Q: The target is a DUF3788 domain-containing protein from Eggerthellaceae: MAAWHELFPLDREPTMEDIAGYIDHPLWDAFTAFVDESYGAKPRIEYSRCGGAPGWNVKYKARGRALCTVYPRDGFFICMVSVGSKEKDEAEALLATADPYVRALYERSADSSMGRWLMIEITSEGILRDAEALMLLRAAPKGARS

The starting antibody Fv is: VH: QVQLQESGPGLVKPSETLSLTCTVSGFSLKNRILHWVRQAPGKGLEWLGVIRPYGRVRYNTPFTSRLTISVDTSKNQFSLKLSSVTAADTAVYYCARDKRTGIEHWGQGTLVTVSS VL: EIVLTQSPDFQSVTPKEKVTITCRASQSVIYFVHWYQQKPDQSPKLLIKHAETLESGIPSRFSGSGSGTDFTLTINSLEAEDAATYYCQQSLRYPRTFGQGTKLEIK

Computed backbone of the complex, before any changes:
Amino acid sequence: MAAWHELFPLDREPTMEDIAGYIDHPLWDAFTAFVDESYGAKPRIEYSRCGGAPGWNVKYKARGRALCTVYPRDGFFICMVSVGSKEKDEAEALLATADPYVRALYERSADSSMGRWLMIEITSEGILRDAEALMLLRAAPKGARS
Amino acid sequence: QVQLQESGPGLVKPSETLSLTCTVSGFSLKNRILHWVRQAPGKGLEWLGVIRPYGRVRYNTPFTSRLTISVDTSKNQFSLKLSSVTAADTAVYYCARDKRTGIEHWGQGTLVTVSS
Amino acid sequence: EIVLTQSPDFQSVTPKEKVTITCRASQSVIYFVHWYQQKPDQSPKLLIKHAETLESGIPSRFSGSGSGTDFTLTINSLEAEDAATYYCQQSLRYPRTFGQGTKLEIK
């Protein structure tokens, strides 16, 4: 029953298989397939000392831009996606029809000079699709006109 | 050469505890997804429970008060205990390995009969 | 709990015919459905994983399709050894659940 950061402290880097095993939810497999198919992006496993989310996380980048940061949890994962000024109008249009959880999360998030950072708990297919749609606004998929 | 083999007593008296062991070879039990599934004679498959990576266990709802699933990695043994059995617990019991793409390795099964 | 309902429960079939078995989930399972074949006195055998992917060593006459709540197993030219009981199973949520089974017999 140990928390993620207790199983994998700074001196014990997990593999992607370790991460998938801890999450133990097929939406993780759906998400990693989406990232691979849309971007071909490789995961980077990095340790964070942030007090609110200590431990190893997974970062994805495409075309020099951060796509998301993933935080493993027991039975789900958190997908952190940003909405910057370039994406704001389209994101708000998208979120008008999104899962109420995702919309509420956006509405209560702080709008800073670095944009909004959404810590989305991926607990359903609808929430996953909303997170993926926000990523697509952040960076176009490979082979798409930018 | 992945193998799973169930073993235990074939006959258990009502109200007693059914105990089964799954002995595995060709893989380590450490951080694996392993299921117990049973099948009453002439009936369908019934999922009993699973041990997940890092010792996390889930039981099917009707069994939460009677079922214990455990692993002993030093012996490569995966175990089931079902307490307070009745004739309704008569079934073939399977242990099985799940590689997150379906349950691809099943034991041969062992029949347990609950009878006076 | 996600209930899987198969149709039909039983079918008597002639060799070389096309056979279709359906599995309906009580709520979306995306594509996290697997199909198993069980012959008398044998353990279940994985046929199809993730709705449509054929397991290694399984004959190409078997195929799967579907997503969401409705899934189909197809045998495109039935052979005598295909007489068995077939089960669908979902892996989206715990508890894992199986359909009630579909028994195929040769006429």

A: All structures and binding effects here are computed, and only experiments could confirm them.

Q: Numbering each chain sequentially, what does heavy-chain Thr101Tyr do?

A: This CDR-H3 threonine has no stable target contact. Predicted binding is reduced, so the starting design stays. Tyrosine finds no partner either, and the contacts don't explain the loss.

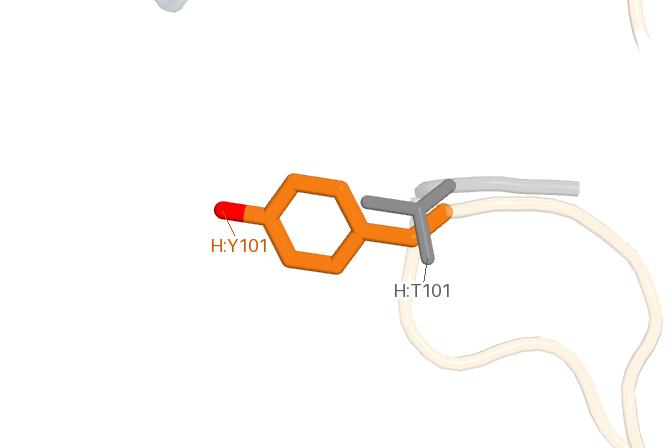
Heavy-chain Thr101Tyr, old side chain gray and new orange, with no target residues (blue in other close-ups) near enough to draw. These views use one predicted model apiece and draw its polar contacts as dashes; a bond that most other predictions lack is treated as absent in the text.

Q: And heavy-chain Arg56Tyr, in CDR-H2?

A: The arginine forms a salt bridge with target Asp74 and hydrogen bonds to the backbone of target Gly21 and Tyr22. Predicted binding is greatly reduced. No reliable binding arrangement emerges, probably because neutral tyrosine cannot reproduce that network.

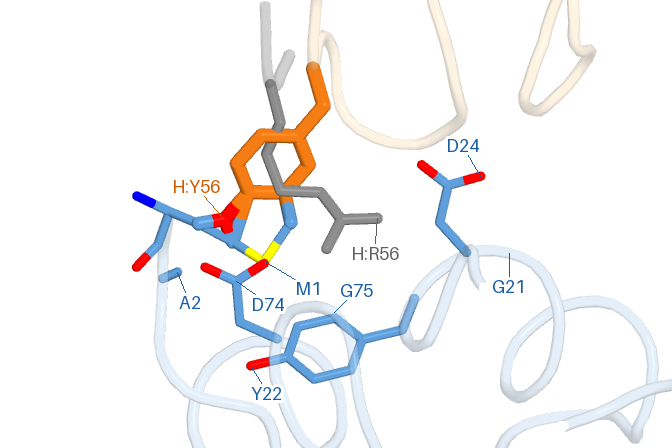
Heavy-chain Arg56Tyr with target Gly21, Tyr22 and Asp74.

Q: What about heavy-chain Tyr54Ile with heavy-chain Arg100Gly?

A: Tyr54, in CDR-H2, lies against target Leu7, Phe8 and Tyr22 and hydrogen-bonds to the target Asp18 backbone. Arg100, in CDR-H3, touches target Ala20 and pairs with target Asp29. Predicted binding is sharply reduced, with no dependable pose. Losing the ring, the charge or both could be responsible.

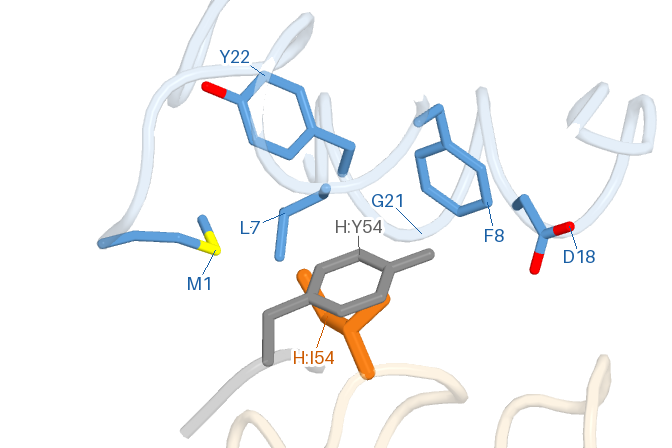
Heavy-chain Tyr54Ile with target Leu7, Phe8 and Tyr22.

Q: How does light-chain Ile30Arg fare?

A: This CDR-L1 isoleucine rests against target Glu125. Predicted binding is reduced, although arginine keeps that contact and adds a salt bridge to target Glu132. The bridge may not repay the cost of immobilizing and desolvating a long, charged side chain.

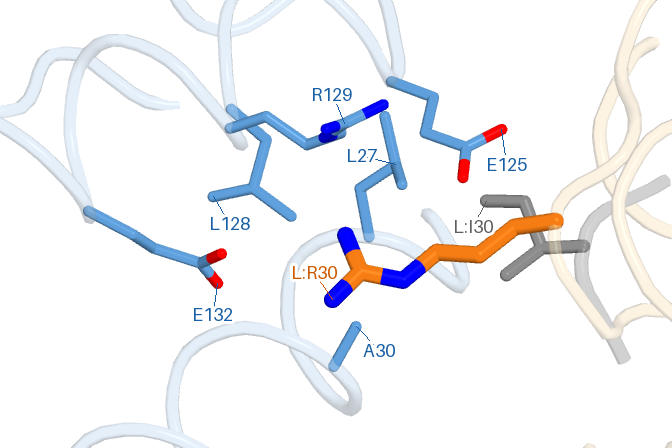
Light-chain Ile30Arg with target Glu125, Arg129 and Glu132.

Q: And heavy-chain Pro53Leu with heavy-chain Arg100Lys?

A: The CDR-H2 proline sits on target Gly21, and the arginine pairs with target Asp29. This variant greatly reduces predicted binding, and its placement is uncertain. Leucine might reshape the loop, or lysine fit less well; their effects aren't separated here.

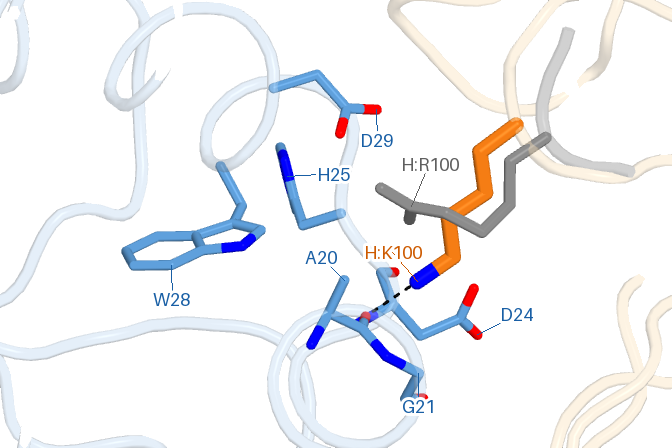
Heavy-chain Arg100Lys with target Ala20 and Asp29.

Q: What about heavy-chain Arg100Ser with light-chain Ile30Met?

A: The arginine contacts target Ala20 and Asp29, the isoleucine target Glu125. Predicted binding is strongly reduced, without a trustworthy pose. Serine cannot form the salt bridge, a plausible cause, though methionine may contribute.

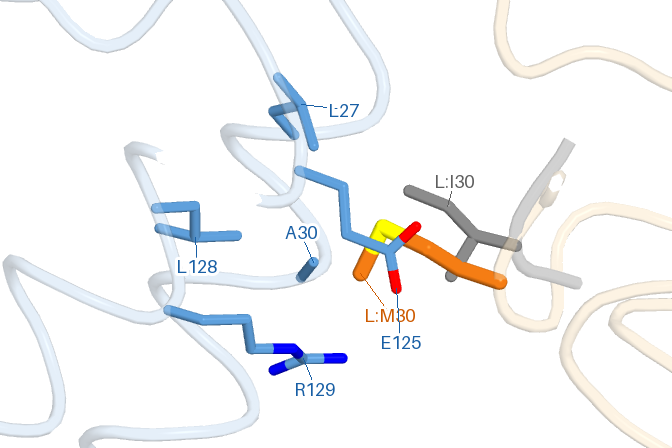
Light-chain Ile30Met with target Leu27 and Glu125.

Q: And heavy-chain Tyr54Phe with light-chain Arg93Asp?

A: The tyrosine meets target Leu7, Phe8, Tyr22 and the Asp18 backbone; the CDR-L3 arginine has no lasting contact. Predicted binding is improved, and both mutations carry forward. Phenylalanine loses the hydrogen bond but touches all four residues, while aspartate finds no partner. A plain ring may suit this hydrophobic patch, or added negative charge may help indirectly; neither mutation can be credited alone.

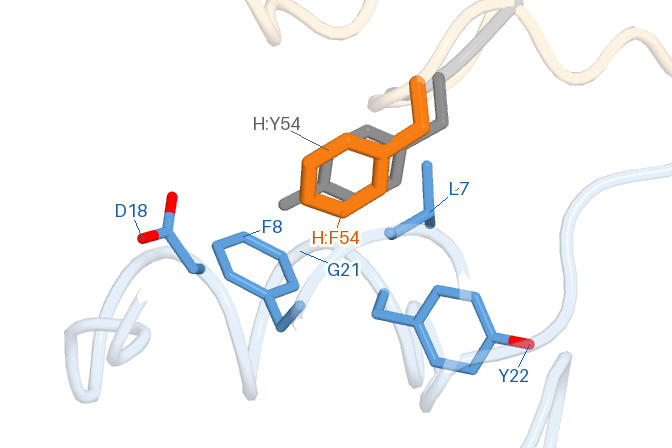
Heavy-chain Tyr54Phe with target Leu7, Phe8, Asp18 and Tyr22.

Q: What about heavy-chain Arg56His with light-chain Leu92Arg?

A: The arginine engages target Gly21, Tyr22 and Asp74, while the CDR-L3 leucine grazes target His25 and Pro26. Against the best design so far, predicted binding is greatly reduced. No convincing complex forms, possibly because the shorter, mostly neutral histidine cannot replace arginine, though the light-chain mutation may also hurt.

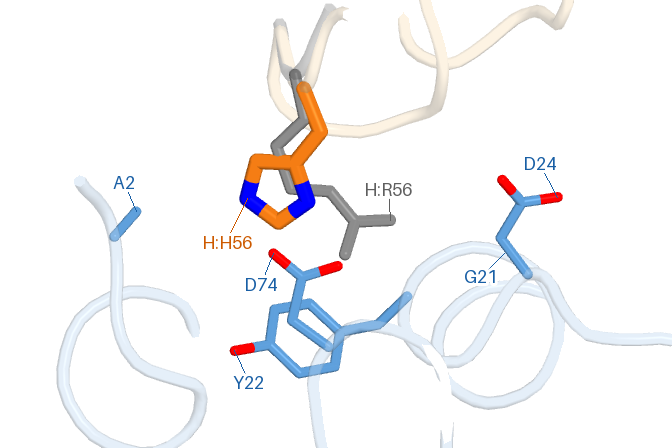
Heavy-chain Arg56His, overlaid on the earlier design's pose, with target Gly21, Tyr22 and Asp74.

Q: What does heavy-chain Arg100Asn do?

A: The arginine makes its salt bridge to target Asp29. This mutation alone leaves predicted binding sharply reduced and the pose unresolved. Asparagine is short and neutral, suggesting that reach and positive charge matter here.

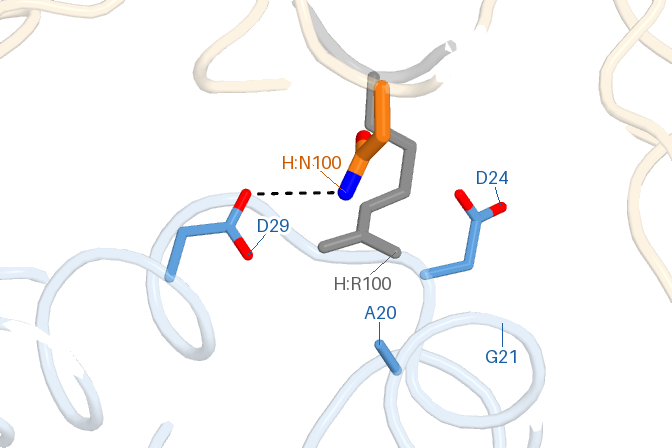
Heavy-chain Arg100Asn with target Ala20 and Asp29.

Q: And heavy-chain Ile33Tyr, in CDR-H1?

A: The isoleucine only brushes target Asp24. Predicted binding is improved, making this the best design so far. Tyrosine presses against Asp24 and hydrogen-bonds to it, likely benefiting from its length and hydroxyl. Heavy-chain Asn31 also gains contacts with target Glu17 and Asp18, while heavy-chain Arg52 loses its packing against target Asp24 and its bridge to target Asp74.

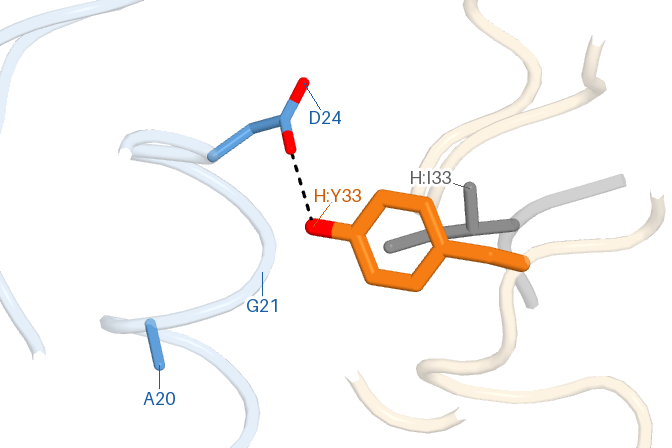
Heavy-chain Ile33Tyr with target Ala20, Gly21 and Asp24.

Q: How does light-chain Tyr31Phe fare?

A: This CDR-L1 tyrosine skims target Asp29, Ala30 and Ala33. Predicted binding is greatly reduced. Phenylalanine settles on target Ala30 and light-chain Ser28 gains a hydrogen bond to target Glu125, while heavy-chain Asn31 loses target Glu17. These small shifts don't explain so large a loss.

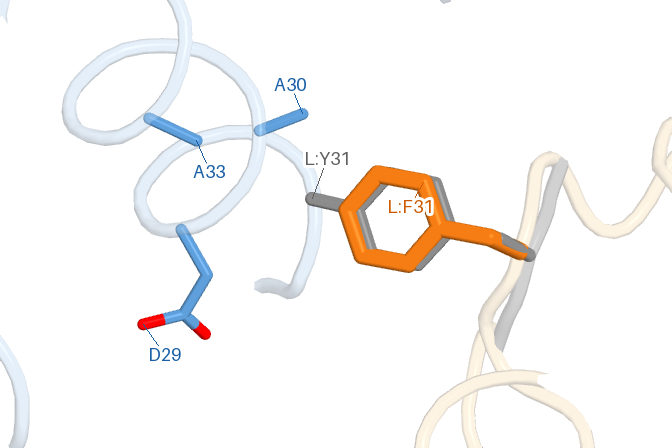
Light-chain Tyr31Phe with target Asp29, Ala30 and Ala33.

Q: What about heavy-chain Asn31Leu, in CDR-H1?

A: The asparagine touches target Glu17 and hydrogen-bonds to target Asp18. The mutation reduces predicted binding. Leucine keeps the Glu17 contact but cannot make the hydrogen bond, the likely cost.

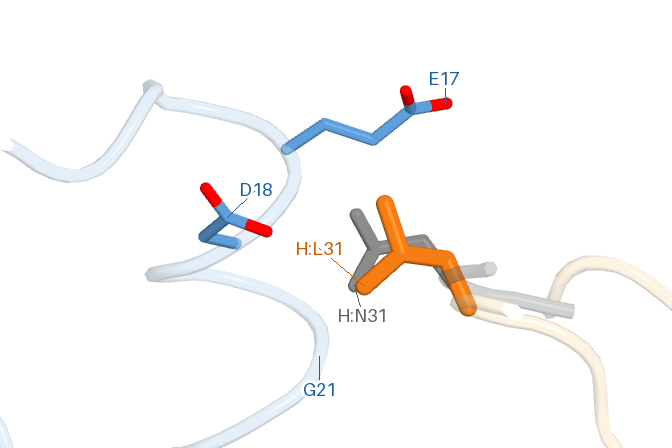
Heavy-chain Asn31Leu with target Glu17 and Asp18.

Q: And light-chain Phe32Leu?

A: This CDR-L1 ring lies against target Pro26. With leucine, predicted binding is reduced. The contact survives, but a flat aromatic face probably fits proline better than a branched side chain does.

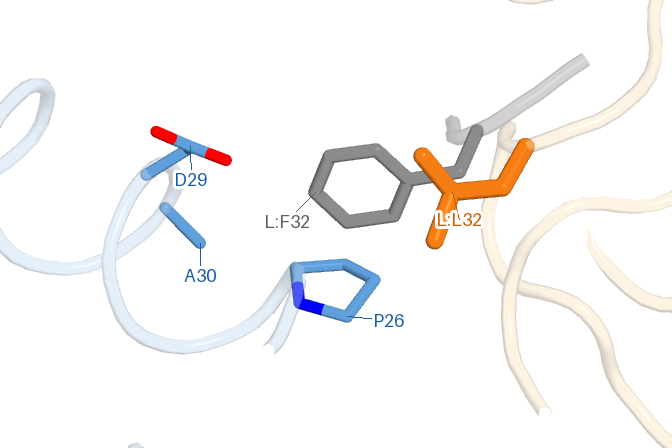
Light-chain Phe32Leu with target Pro26, Asp29 and Ala30.

Q: What about heavy-chain Phe54Val with light-chain Ser28Gly?

A: The phenylalanine covers target Leu7, Phe8, Gly21 and Tyr22; the CDR-L1 serine just reaches target Glu125. Predicted binding is strongly reduced. Valine merely grazes target Met1 and Phe8, glycine holds no contact, and heavy-chain Arg56 loses contacts with target Gly21 and Tyr22. Valine seems too small for the patch, although glycine may share the blame.

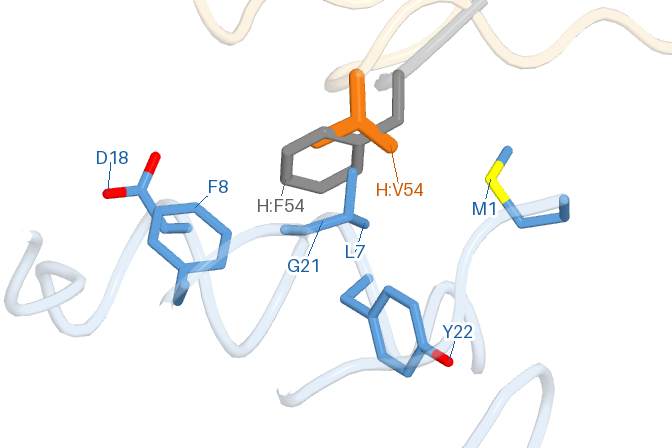
Heavy-chain Phe54Val with target Met1, Leu7, Phe8 and Tyr22.

Q: What does heavy-chain Arg100Lys do on its own?

A: The arginine rests on target Ala20 and pairs with target Asp29. Predicted binding is reduced. Lysine keeps the salt bridge but loses Ala20, and heavy-chain Asn31 loses target Glu17. The loss is milder than with asparagine, suggesting that charge does part of the job and arginine's shape adds to it.

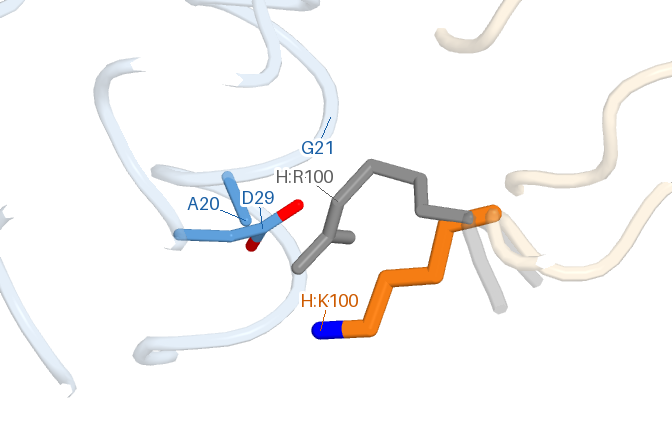
Heavy-chain Arg100Lys with target Ala20, Gly21 and Asp29.

Q: And heavy-chain Asn31Arg?

A: The asparagine contacts target Glu17 and hydrogen-bonds to target Asp18. This variant has reduced predicted binding, even though arginine forms salt bridges with both. Taken with the leucine result, this suggests a compact polar side chain fits best.

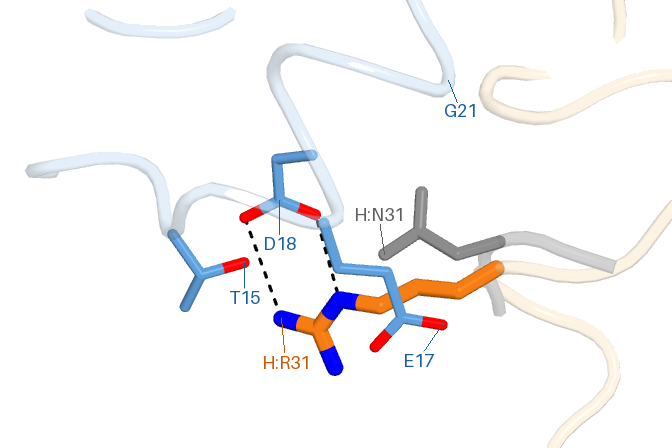
Heavy-chain Asn31Arg with target Glu17 and Asp18.

Q: How does light-chain Leu92Phe fare?

A: In the best design so far, this CDR-L3 leucine sits against target Pro26. Predicted binding is improved, and the mutation is kept. Phenylalanine touches the same proline, perhaps offering it a broader, flatter surface.

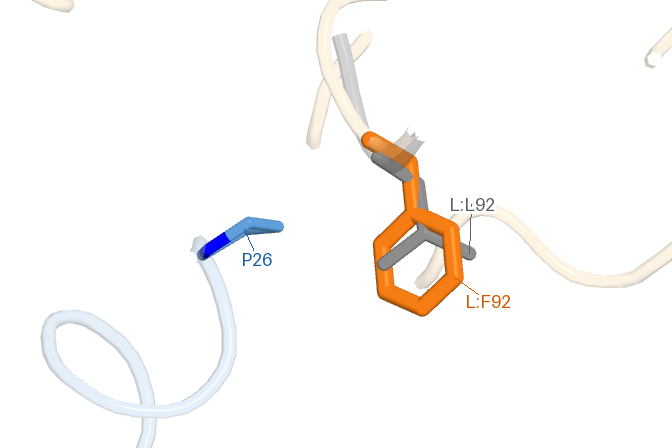
Light-chain Leu92Phe with target Pro26.

Q: Which design is best overall?

A: The one combining heavy-chain Ile33Tyr and Tyr54Phe with light-chain Leu92Phe and Arg93Asp. Its predicted binding is greatly improved over the start, and its interface is modelled with confidence.

Its sequence is: VH: QVQLQESGPGLVKPSETLSLTCTVSGFSLKNRYLHWVRQAPGKGLEWLGVIRPFGRVRYNTPFTSRLTISVDTSKNQFSLKLSSVTAADTAVYYCARDKRTGIEHWGQGTLVTVSS VL: EIVLTQSPDFQSVTPKEKVTITCRASQSVIYFVHWYQQKPDQSPKLLIKHAETLESGIPSRFSGSGSGTDFTLTINSLEAEDAATYYCQQSFDYPRTFGQGTKLEIK

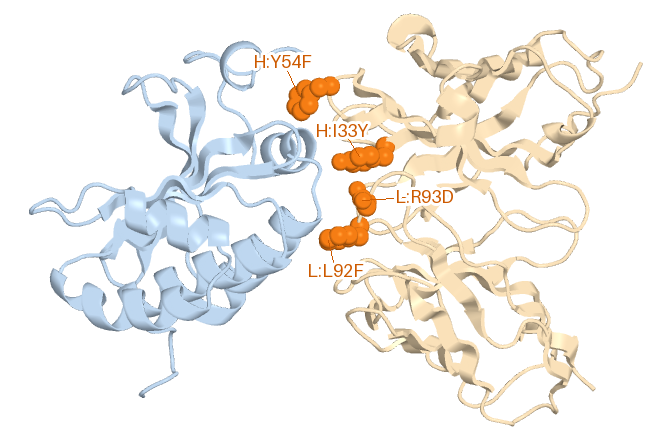
The final complex, target pale blue and binder pale orange, with side chains that differ from the start as orange spheres.

Q: What does this target want from a binder?

A: The predictions favor heavy-chain Arg56 and Arg100, which pair with target Asp74 and Asp29 respectively and also hydrogen-bond to the target backbone. Target Asp24 is met by a salt bridge from heavy-chain Arg52 and hydrogen bonds from heavy-chain Tyr33 and light-chain Tyr94. Beside target Glu17 and Asp18, compact, polar heavy-chain Asn31 is preferred.

They also favor aromatic rings on the nonpolar surfaces: heavy-chain Phe54 over target Leu7, Phe8 and Tyr22, and light-chain Phe32 and Phe92 against target Pro26.

They argue against replacing heavy-chain Arg56 or Arg100, or trading those rings for smaller aliphatic side chains. Light-chain Tyr31 and heavy-chain Thr101 appear worth keeping, for unclear reasons. Extra positive charge is no shortcut on this acidic surface: arginine in place of light-chain Ile30 or heavy-chain Asn31 adds salt bridges yet reduces predicted binding.